# Minibinder edits against a Bacillales MerR regulator

The target, a DNA-binding MerR transcriptional regulator from Bacillales, or possibly one domain of it: MMTTESTFTIKQTADQTGVSKDTIRYYEKIALLPRADRQDNGHRIYRQKDIDTIQLITCMKKTGMSLEEMRPFLAVPTDTDPAEFPELVESLKSHRENVISQISSLQKVVDFIDMKLEKGKYRLD

The starting design, a 65-residue minibinder: SPDAEFKRRGLRRIIRILFNADSAAEMARELQELLREVLREHPGQDTPGVRAIVEILRRNIRILS

Here is the predicted structure of the unmutated complex.
């Protein structure tokens, strides 16, 4: 028997997740969230699972993951151990390598700035 | 336990579909086929592992539809 679970409007969902209503609609459009159920008046309703999904998307975006890379991770329960699934492990390893490459690129920018500060005696004010 | 093992195997099949399918439409079709198989083999959904796999499948099919 399905228990009565809390439902949330798009505004309540945006407030609880910290993402805008337009972002929530976008996630539905690109198939990261299911299409929202509708009340009799046509207004979207969301459930706790949807809020959890949005919060996970937000967290994974902070790691630099693309929305496409996130999809397999969004598809499984949040308590899933990725070490048990080779495809998830390989995806994380690939993302780790991309992040390491980005760090290397940013270090080159820091090195360039350091060179200009040392050689040119620039004032950054 | 056999139920935990069922759930683990189900998750593995779901993950393989998501990585191997060429399109969202193909992902959805393959997940729908897996859902039909699970419901046929477990019509009462009598264990928590079966119920979890059915719920995961239904949600992902909704997302991809």
């Amino acid at each position: 028997m399905m228990t009565t679970e809390s439902t949330f409007t798009i505004k309540q969902t945006a407030d609880q997740t910290g993402v805008s209503k337009d972002t929530i609609r976008y996630y539905e459009k690109i198939a990261l969230l299911p299409r929202a159920d509708r009340q009799d008046n046509g207004h979207r309703i969301y459930r706790q699972k949807d809020i959890d999904t949005i919060q996970l998307i937000t967290c994974m975006k902070k790691t630099g993951m693309s929305l496409e890379e996130m999809r397999p991770f969004l598809a499984v329960p949040t308590d899933t151990d990725p070490a048990e699934f080779p495809e998830l492990v390989e995806s994380l390893k690939s993302h780790r390598e991309n992040v390491i490459s980005q760090i290397s690129s940013l270090q080159k920018v820091v090195d360039f700035i350091d060179m200009k500060l040392e050689k040119g005696k620039y004032r950054l004010d | 336990s056999p139920d935990a093992e069922f759930k683990r195997r189900g998750l593995r099949r779901i993950i393989r579909i998501l990585f191997n399918a060429d399109s969202a439409a193909e992902m959805a079709r393959e997940l729908q086929e897996l859902l039909r198989e699970v419901l046929r083999e477990h019509p009462g959904q009598d264990t928590p592992g079966v119920r979890a796999i059915v719920e995961i499948l239904r949600r992902n099919i909704r997302i991809l539809s």

The site had two neighbouring parts. The binder's first helix lay on a largely nonpolar patch formed by target Pro72, Val76, Phe85 and Leu88, alongside Glu87 and Ser91. Its third helix ran past target Ala75 and Pro77 toward the loop from Ala31 to Asp37 and the polar residues Lys49, Asp50 and Thr53.

All structures were computed, and every effect on binding reflects a prediction model's assessment of the interface, not a measurement. Each mutant carried one edit to the binder and was compared with the working design, the best one up to that point.

## His42→Asn

Binder His42 sat in a loop, with no consistent contact with the target. Replacing it with asparagine left predicted binding about the same. Asn42 was equally out of reach, which probably explained the indifference, and the edit was not kept.

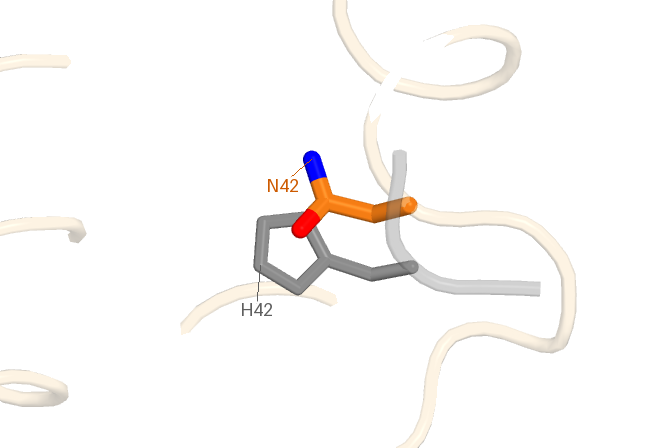
His42→Asn, with the old side chain in gray and the new one in orange; target residues, otherwise blue, are too distant to appear. These views use one predicted model apiece and draw its polar contacts as dashes; the discussion ignores those that don't recur across predictions.

## Arg12→Leu

Arg12, in the binder's first helix, lay against target Phe85 and Pro86 and formed a salt bridge with Glu87. Leucine here was expected to hurt badly, and the mutant could not be placed reliably on the target. Leucine offered a nonpolar surface but lacked arginine's reach and positive charge, either of which may have mattered.

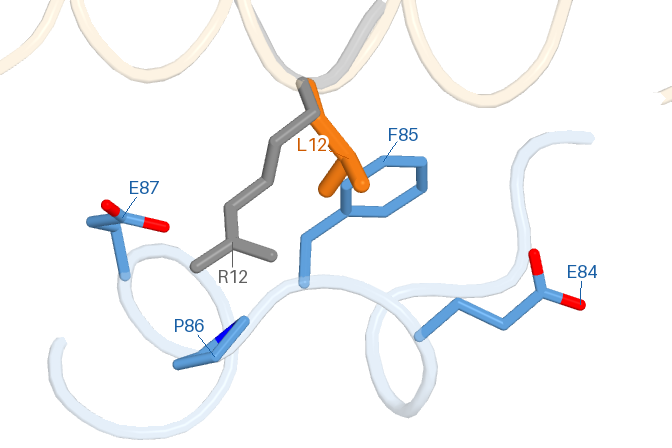
Arg12→Leu, overlaid on the earlier pose, with target Glu84, Phe85, Pro86 and Glu87.

## Lys7→Tyr

Lys7, near the start of the first helix, had no lasting contact with the target. The tyrosine mutant was a predicted gain and became the working design.

Tyr7 only grazed target Pro77, while binder Arg12 lost its contact with Pro86 and its salt bridge to Glu87. Aromatic rings often sit well against proline, but so light a touch did not fully explain the gain.

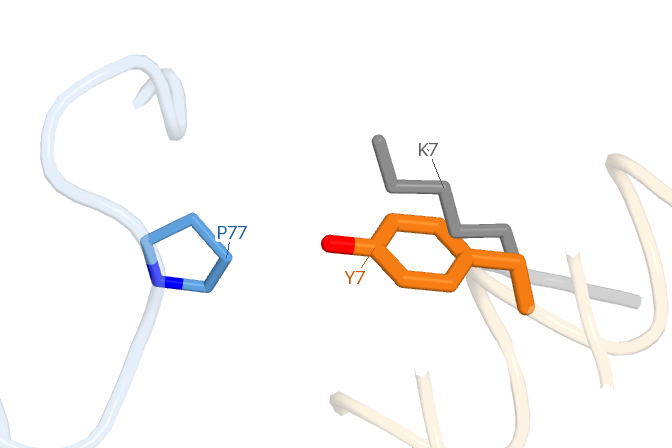
Lys7→Tyr, with target Pro77.

## Phe19→Leu

Further along that helix, Phe19 rested among target Pro72, Glu87, Leu88 and Ser91. Changing it to leucine gave a predicted loss, with no dependable binding pose. The smaller, branched side chain probably could not cover this surface as the flat ring had.

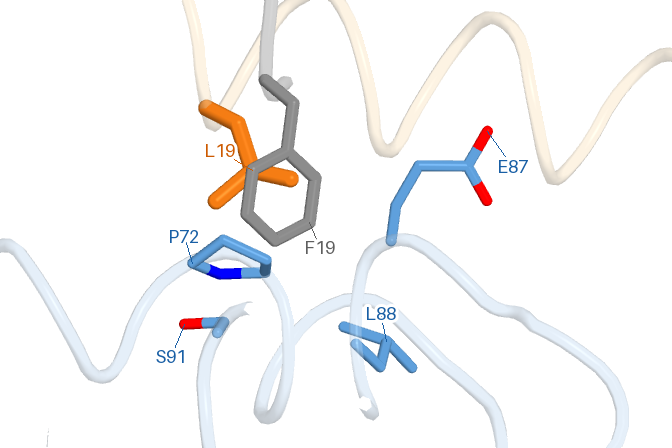
Phe19→Leu, with target Pro72, Glu87, Leu88 and Ser91.

## Ile56→Val

Ile56, in the binder's third helix, leaned on target Pro77. Shortening it to valine was predicted to be roughly neutral, so isoleucine stayed.

Val56 still reached Pro77, suggesting that the extra carbon was dispensable. Elsewhere, binder Arg12 recovered its contacts with target Pro86 and Glu87, Leu18 traded target Pro72 for Ala75, and Arg59 no longer lay against target Lys49.

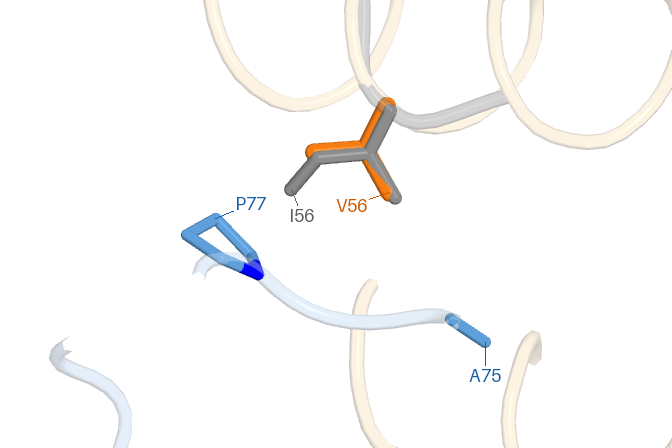
Ile56→Val, with target Ala75 and Pro77.

## Arg12→Glu

In the working design, binder Arg12 retained its packing against target Phe85. Reversing its charge with glutamate brought a large predicted loss, and the model found no convincing pose.

A negative charge near target Glu84 and Glu87 was probably unwelcome. Yet neutral leucine had also fared badly, and the Tyr7 edit had gained despite losing the salt bridge. Arginine's length and its general fit to an acidic neighbourhood may therefore have mattered more than one particular ion pair.

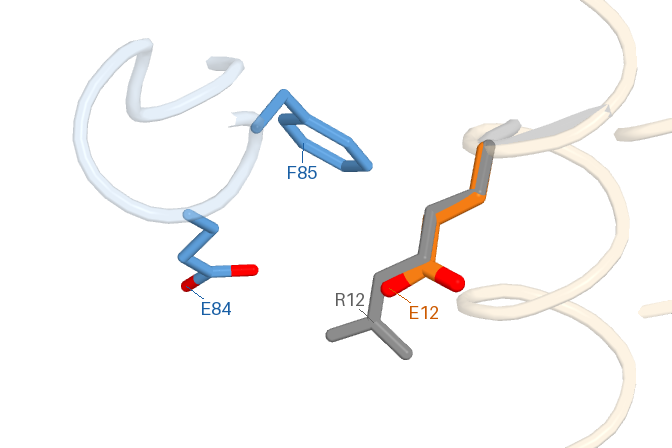
Arg12→Glu, overlaid on the earlier pose, with target Glu84 and Phe85.

## Arg59→Gln

From the third helix, Arg59 lay against target Pro34 and Lys49, formed a salt bridge with Asp50 and hydrogen-bonded to Thr53. Glutamine was expected to hurt severely, and the mutant's placement became uncertain. Although it could still donate hydrogen bonds, glutamine was shorter and uncharged, and presumably could not bridge the same residues.

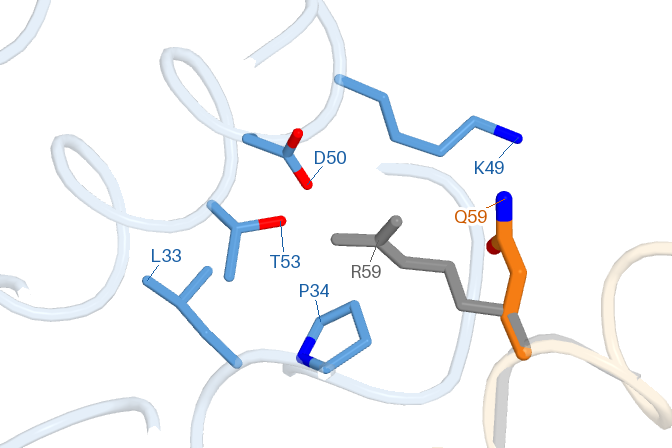
Arg59→Gln, overlaid on the earlier pose, with target Leu33, Pro34, Lys49, Asp50 and Thr53.

## Ile63→Met

Near the binder's C-terminus, Ile63 nestled against Ala31, Leu33 and Pro34 of the target loop. Methionine in its place was a predicted loss.

Met63 touched Leu32, Leu33 and Pro34, but not Ala31. Binder Arg59 also gave up target Lys49, Asp50 and Thr53, and instead hydrogen-bonded to the backbone of Leu74. The longer, flexible side chain may have seated the helix differently, at the expense of those polar interactions.

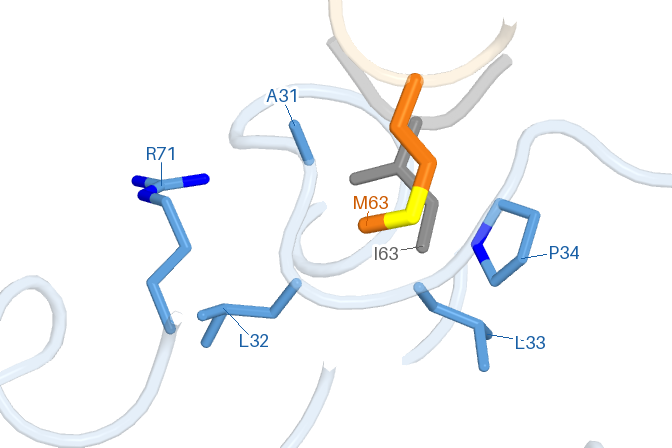
Ile63→Met, with target Ala31, Leu32, Leu33, Pro34 and Arg71.

## Ile63→Leu

The same isoleucine, against target Ala31, Leu33 and Pro34, was next changed to its isomer leucine. The predicted loss was large, and no trustworthy pose emerged. With size and hydrophobicity nearly unchanged, shape was the likely cause: isoleucine branches at the carbon next to the backbone, which neither leucine nor methionine does.

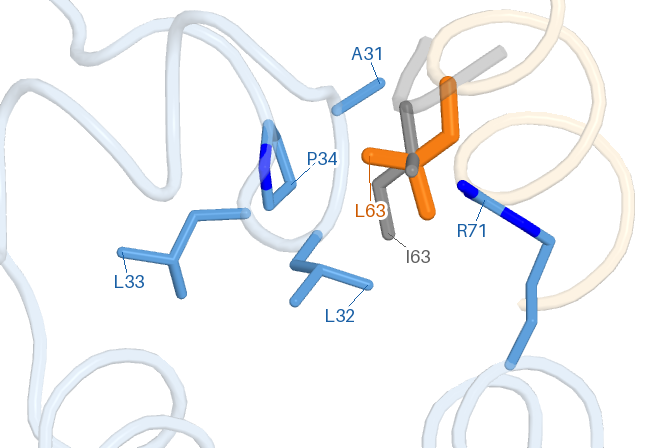
Ile63→Leu, with target Ala31, Leu32, Leu33, Pro34 and Arg71.

## Phe19→Trp

This edit enlarged the binder ring lying between target Pro72, Glu87, Leu88 and Ser91. Tryptophan was expected to hurt, and the mutant's position on the target was unresolved. Since the smaller leucine had also lost ground, the spot seemed to call for a particular size and shape, beyond simple hydrophobicity.

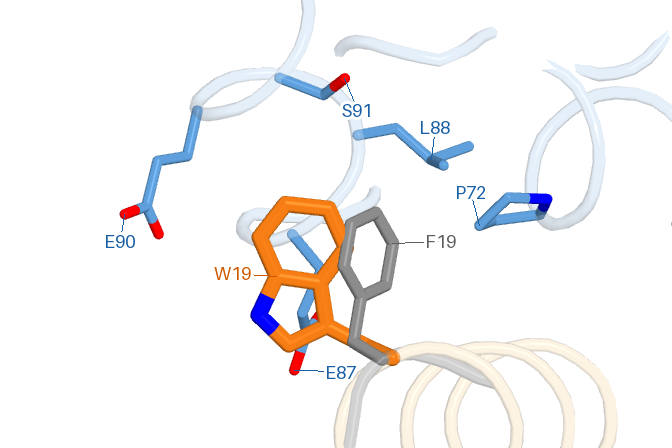
Phe19→Trp, with target Pro72, Glu87, Leu88, Glu90 and Ser91.

## Asn60→Lys

Asn60, in the third helix, touched target Ala75 and hydrogen-bonded to its backbone. A large predicted loss followed its replacement with lysine, and the mutant had no reliable pose. A short amide suited such a close approach to the main chain. Lysine probably overshot it, and may also have brought a positive charge too near target Arg71.

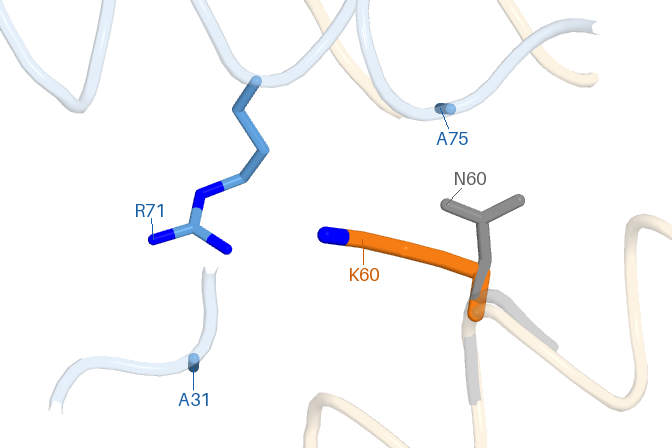
Asn60→Lys, overlaid on the earlier pose, with target Ala31, Arg71 and Ala75.

## Phe19→Glu

Here an acid replaced the binder phenylalanine that covered target Pro72, Glu87, Leu88 and Ser91. The edit was expected to hurt greatly, more than leucine or tryptophan had, and it left the binding pose in doubt. Beyond removing the ring, it probably forced a charge against nonpolar residues and beside the like-charged Glu87.

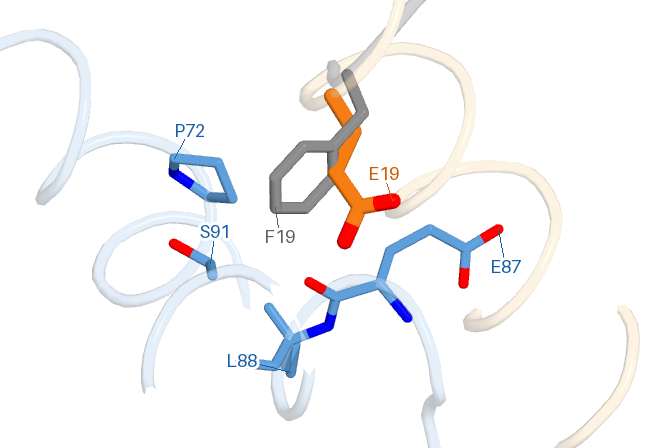
Phe19→Glu, overlaid on the earlier pose, with target Pro72, Glu87, Leu88 and Ser91.

## Ile15→Asp

Ile15 sat in the middle of the first helix's binding face, against target Val76, Phe85, Glu87 and Leu88. With aspartate there, the predicted loss was heavy and the complex could not be modelled with confidence. Burying a carboxylate in this mostly nonpolar patch would cost it its surrounding water, and aspartate's poor fit to helices may have added to the penalty.

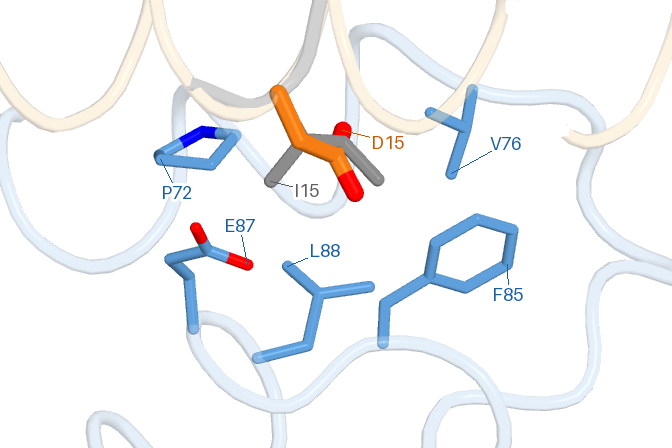
Ile15→Asp, overlaid on the earlier pose, with target Pro72, Val76, Phe85, Glu87 and Leu88.

## Phe19→Tyr

Tyrosine added only a hydroxyl to the binder ring contacting target Pro72, Glu87, Leu88 and Ser91. The result was a predicted loss, with no well-defined pose. The hydroxyl may have lacked room or a bonding partner. Taken with the leucine, tryptophan and glutamate mutants, this suggested a close fit to phenylalanine itself.

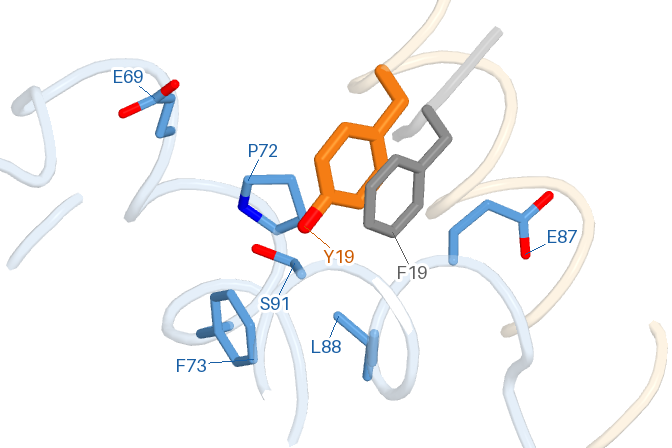
Phe19→Tyr, with target Glu69, Pro72, Phe73, Glu87, Leu88 and Ser91.

## Arg8→Gly

Arg8, early in the first helix, just brushed target Glu84 and Phe85 in the working design. Removing its side chain was expected to hurt sharply, and the glycine mutant was not placed with any certainty.

Such faint contacts did not account for the size of the loss. Glycine may have loosened the helix, or the positive charge may have mattered near the target's glutamates; this mutant could not separate the two.

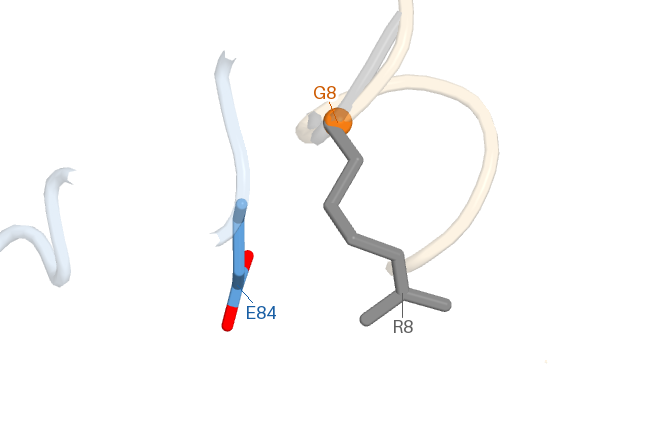
Arg8→Gly, overlaid on the earlier pose, with target Glu84.

## Glu55→Asp

Glu55, in the binder's third helix, formed a salt bridge with target Lys49. Aspartate, with the same charge and one carbon fewer, gave a predicted loss. Asp55 made no persistent contact with the target, so the shorter side chain apparently could not carry its charge as far as the lysine.

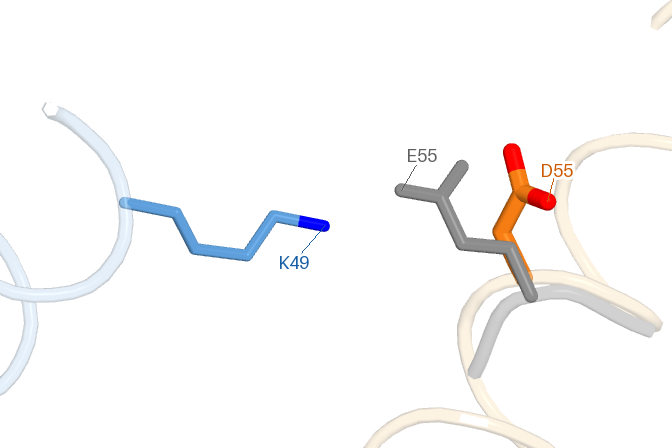
Glu55→Asp, with target Lys49.

## Leu18→Phe

Leu18, toward the end of the first helix, touched target Pro72. Phenylalanine there produced a large predicted loss and no credible pose. The rigid, wholly nonpolar ring may have sat poorly beside target Arg71, though no contacts were available to test that idea.

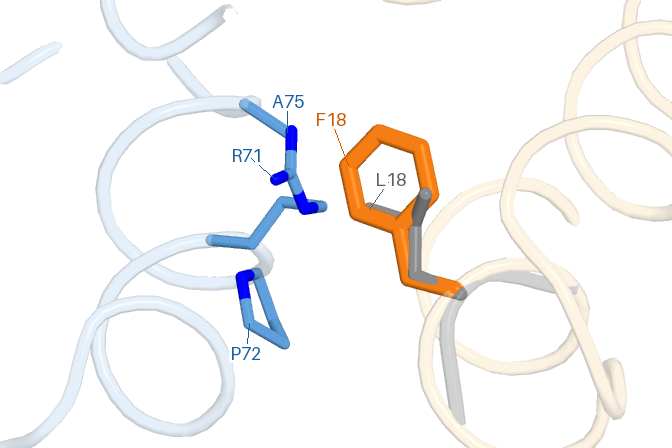
Leu18→Phe, overlaid on the earlier pose, with target Arg71, Pro72 and Ala75.

## Leu18→Tyr

The same binder leucine, with its contact to target Pro72, was changed to tyrosine. This edit was expected to help greatly, and the mutant became the working design.

Tyr18 spread across target Arg71, Pro72 and Ala75. Binder Arg12 regained target Pro86 and its salt bridge to Glu87, and binder Arg16 now also lay against Glu87.

Ring size alone could not explain the gain, given the result with phenylalanine. The hydroxyl may have made the ring more compatible with the polar surroundings of Arg71, but no hydrogen bond from it was seen, so the contrast remained partly unexplained.

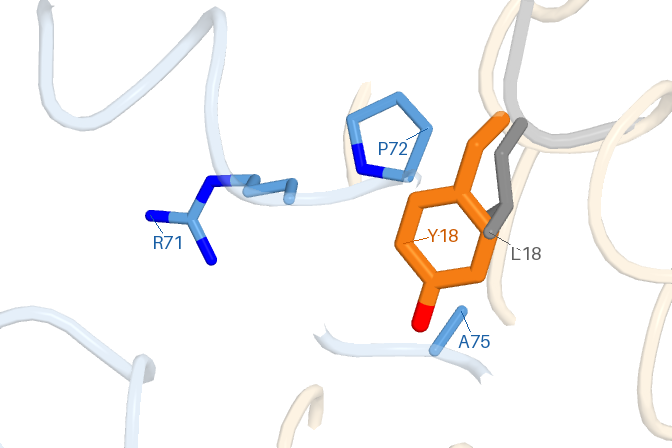
Leu18→Tyr, with target Arg71, Pro72 and Ala75.

## The final design

The best design carried Lys7→Tyr and Leu18→Tyr. Its interface was modelled with confidence and represented a large predicted gain over the start.

Its sequence: SPDAEFYRRGLRRIIRIYFNADSAAEMARELQELLREVLREHPGQDTPGVRAIVEILRRNIRILS

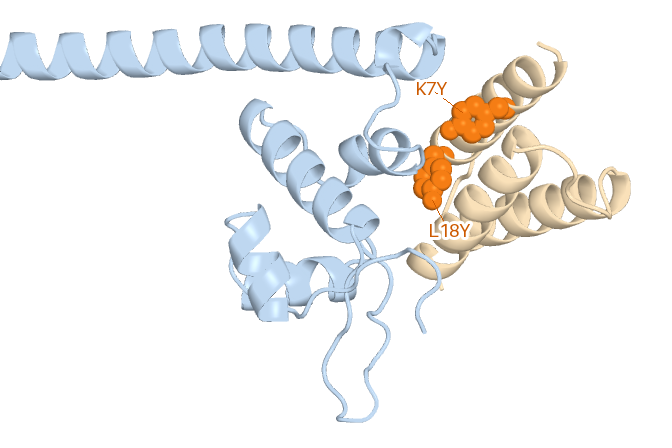
The final complex, with the target in pale blue, the binder in pale orange and the edited side chains, Tyr7 and Tyr18, as orange spheres.

## What this target wants from a binder

On the first helix, the predictions favored a nonpolar centre: Ile15 against target Val76, Phe85 and Leu88, and Phe19 between Pro72 and Leu88. Binder Leu11 adjoined this centre but was never varied. Tyrosine was preferred at position 18, across target Arg71, Pro72 and Ala75, and also at position 7, for less clear reasons. Arginines at positions 8 and 12 suited the acidic edge around target Glu84 and Glu87.

On the third helix, the predictions favored precise reach and shape: Glu55 for target Lys49, Arg59 for Asp50 and Thr53, Asn60 for the backbone of Ala75, and Ile63 for the loop around Pro34. Binder Arg62 paired with target Asp37 but went untested. Position 56 accepted valine, and loop position 42 accepted asparagine.

The predictions argued against acids at positions 12, 15 and 19, glycine at 8, shorter side chains at 12, 55 and 59, and lysine at 60. They also warned against treating similar residues as interchangeable: phenylalanine for leucine at 18, tyrosine for phenylalanine at 19 and leucine for isoleucine at 63 were all expected to hurt.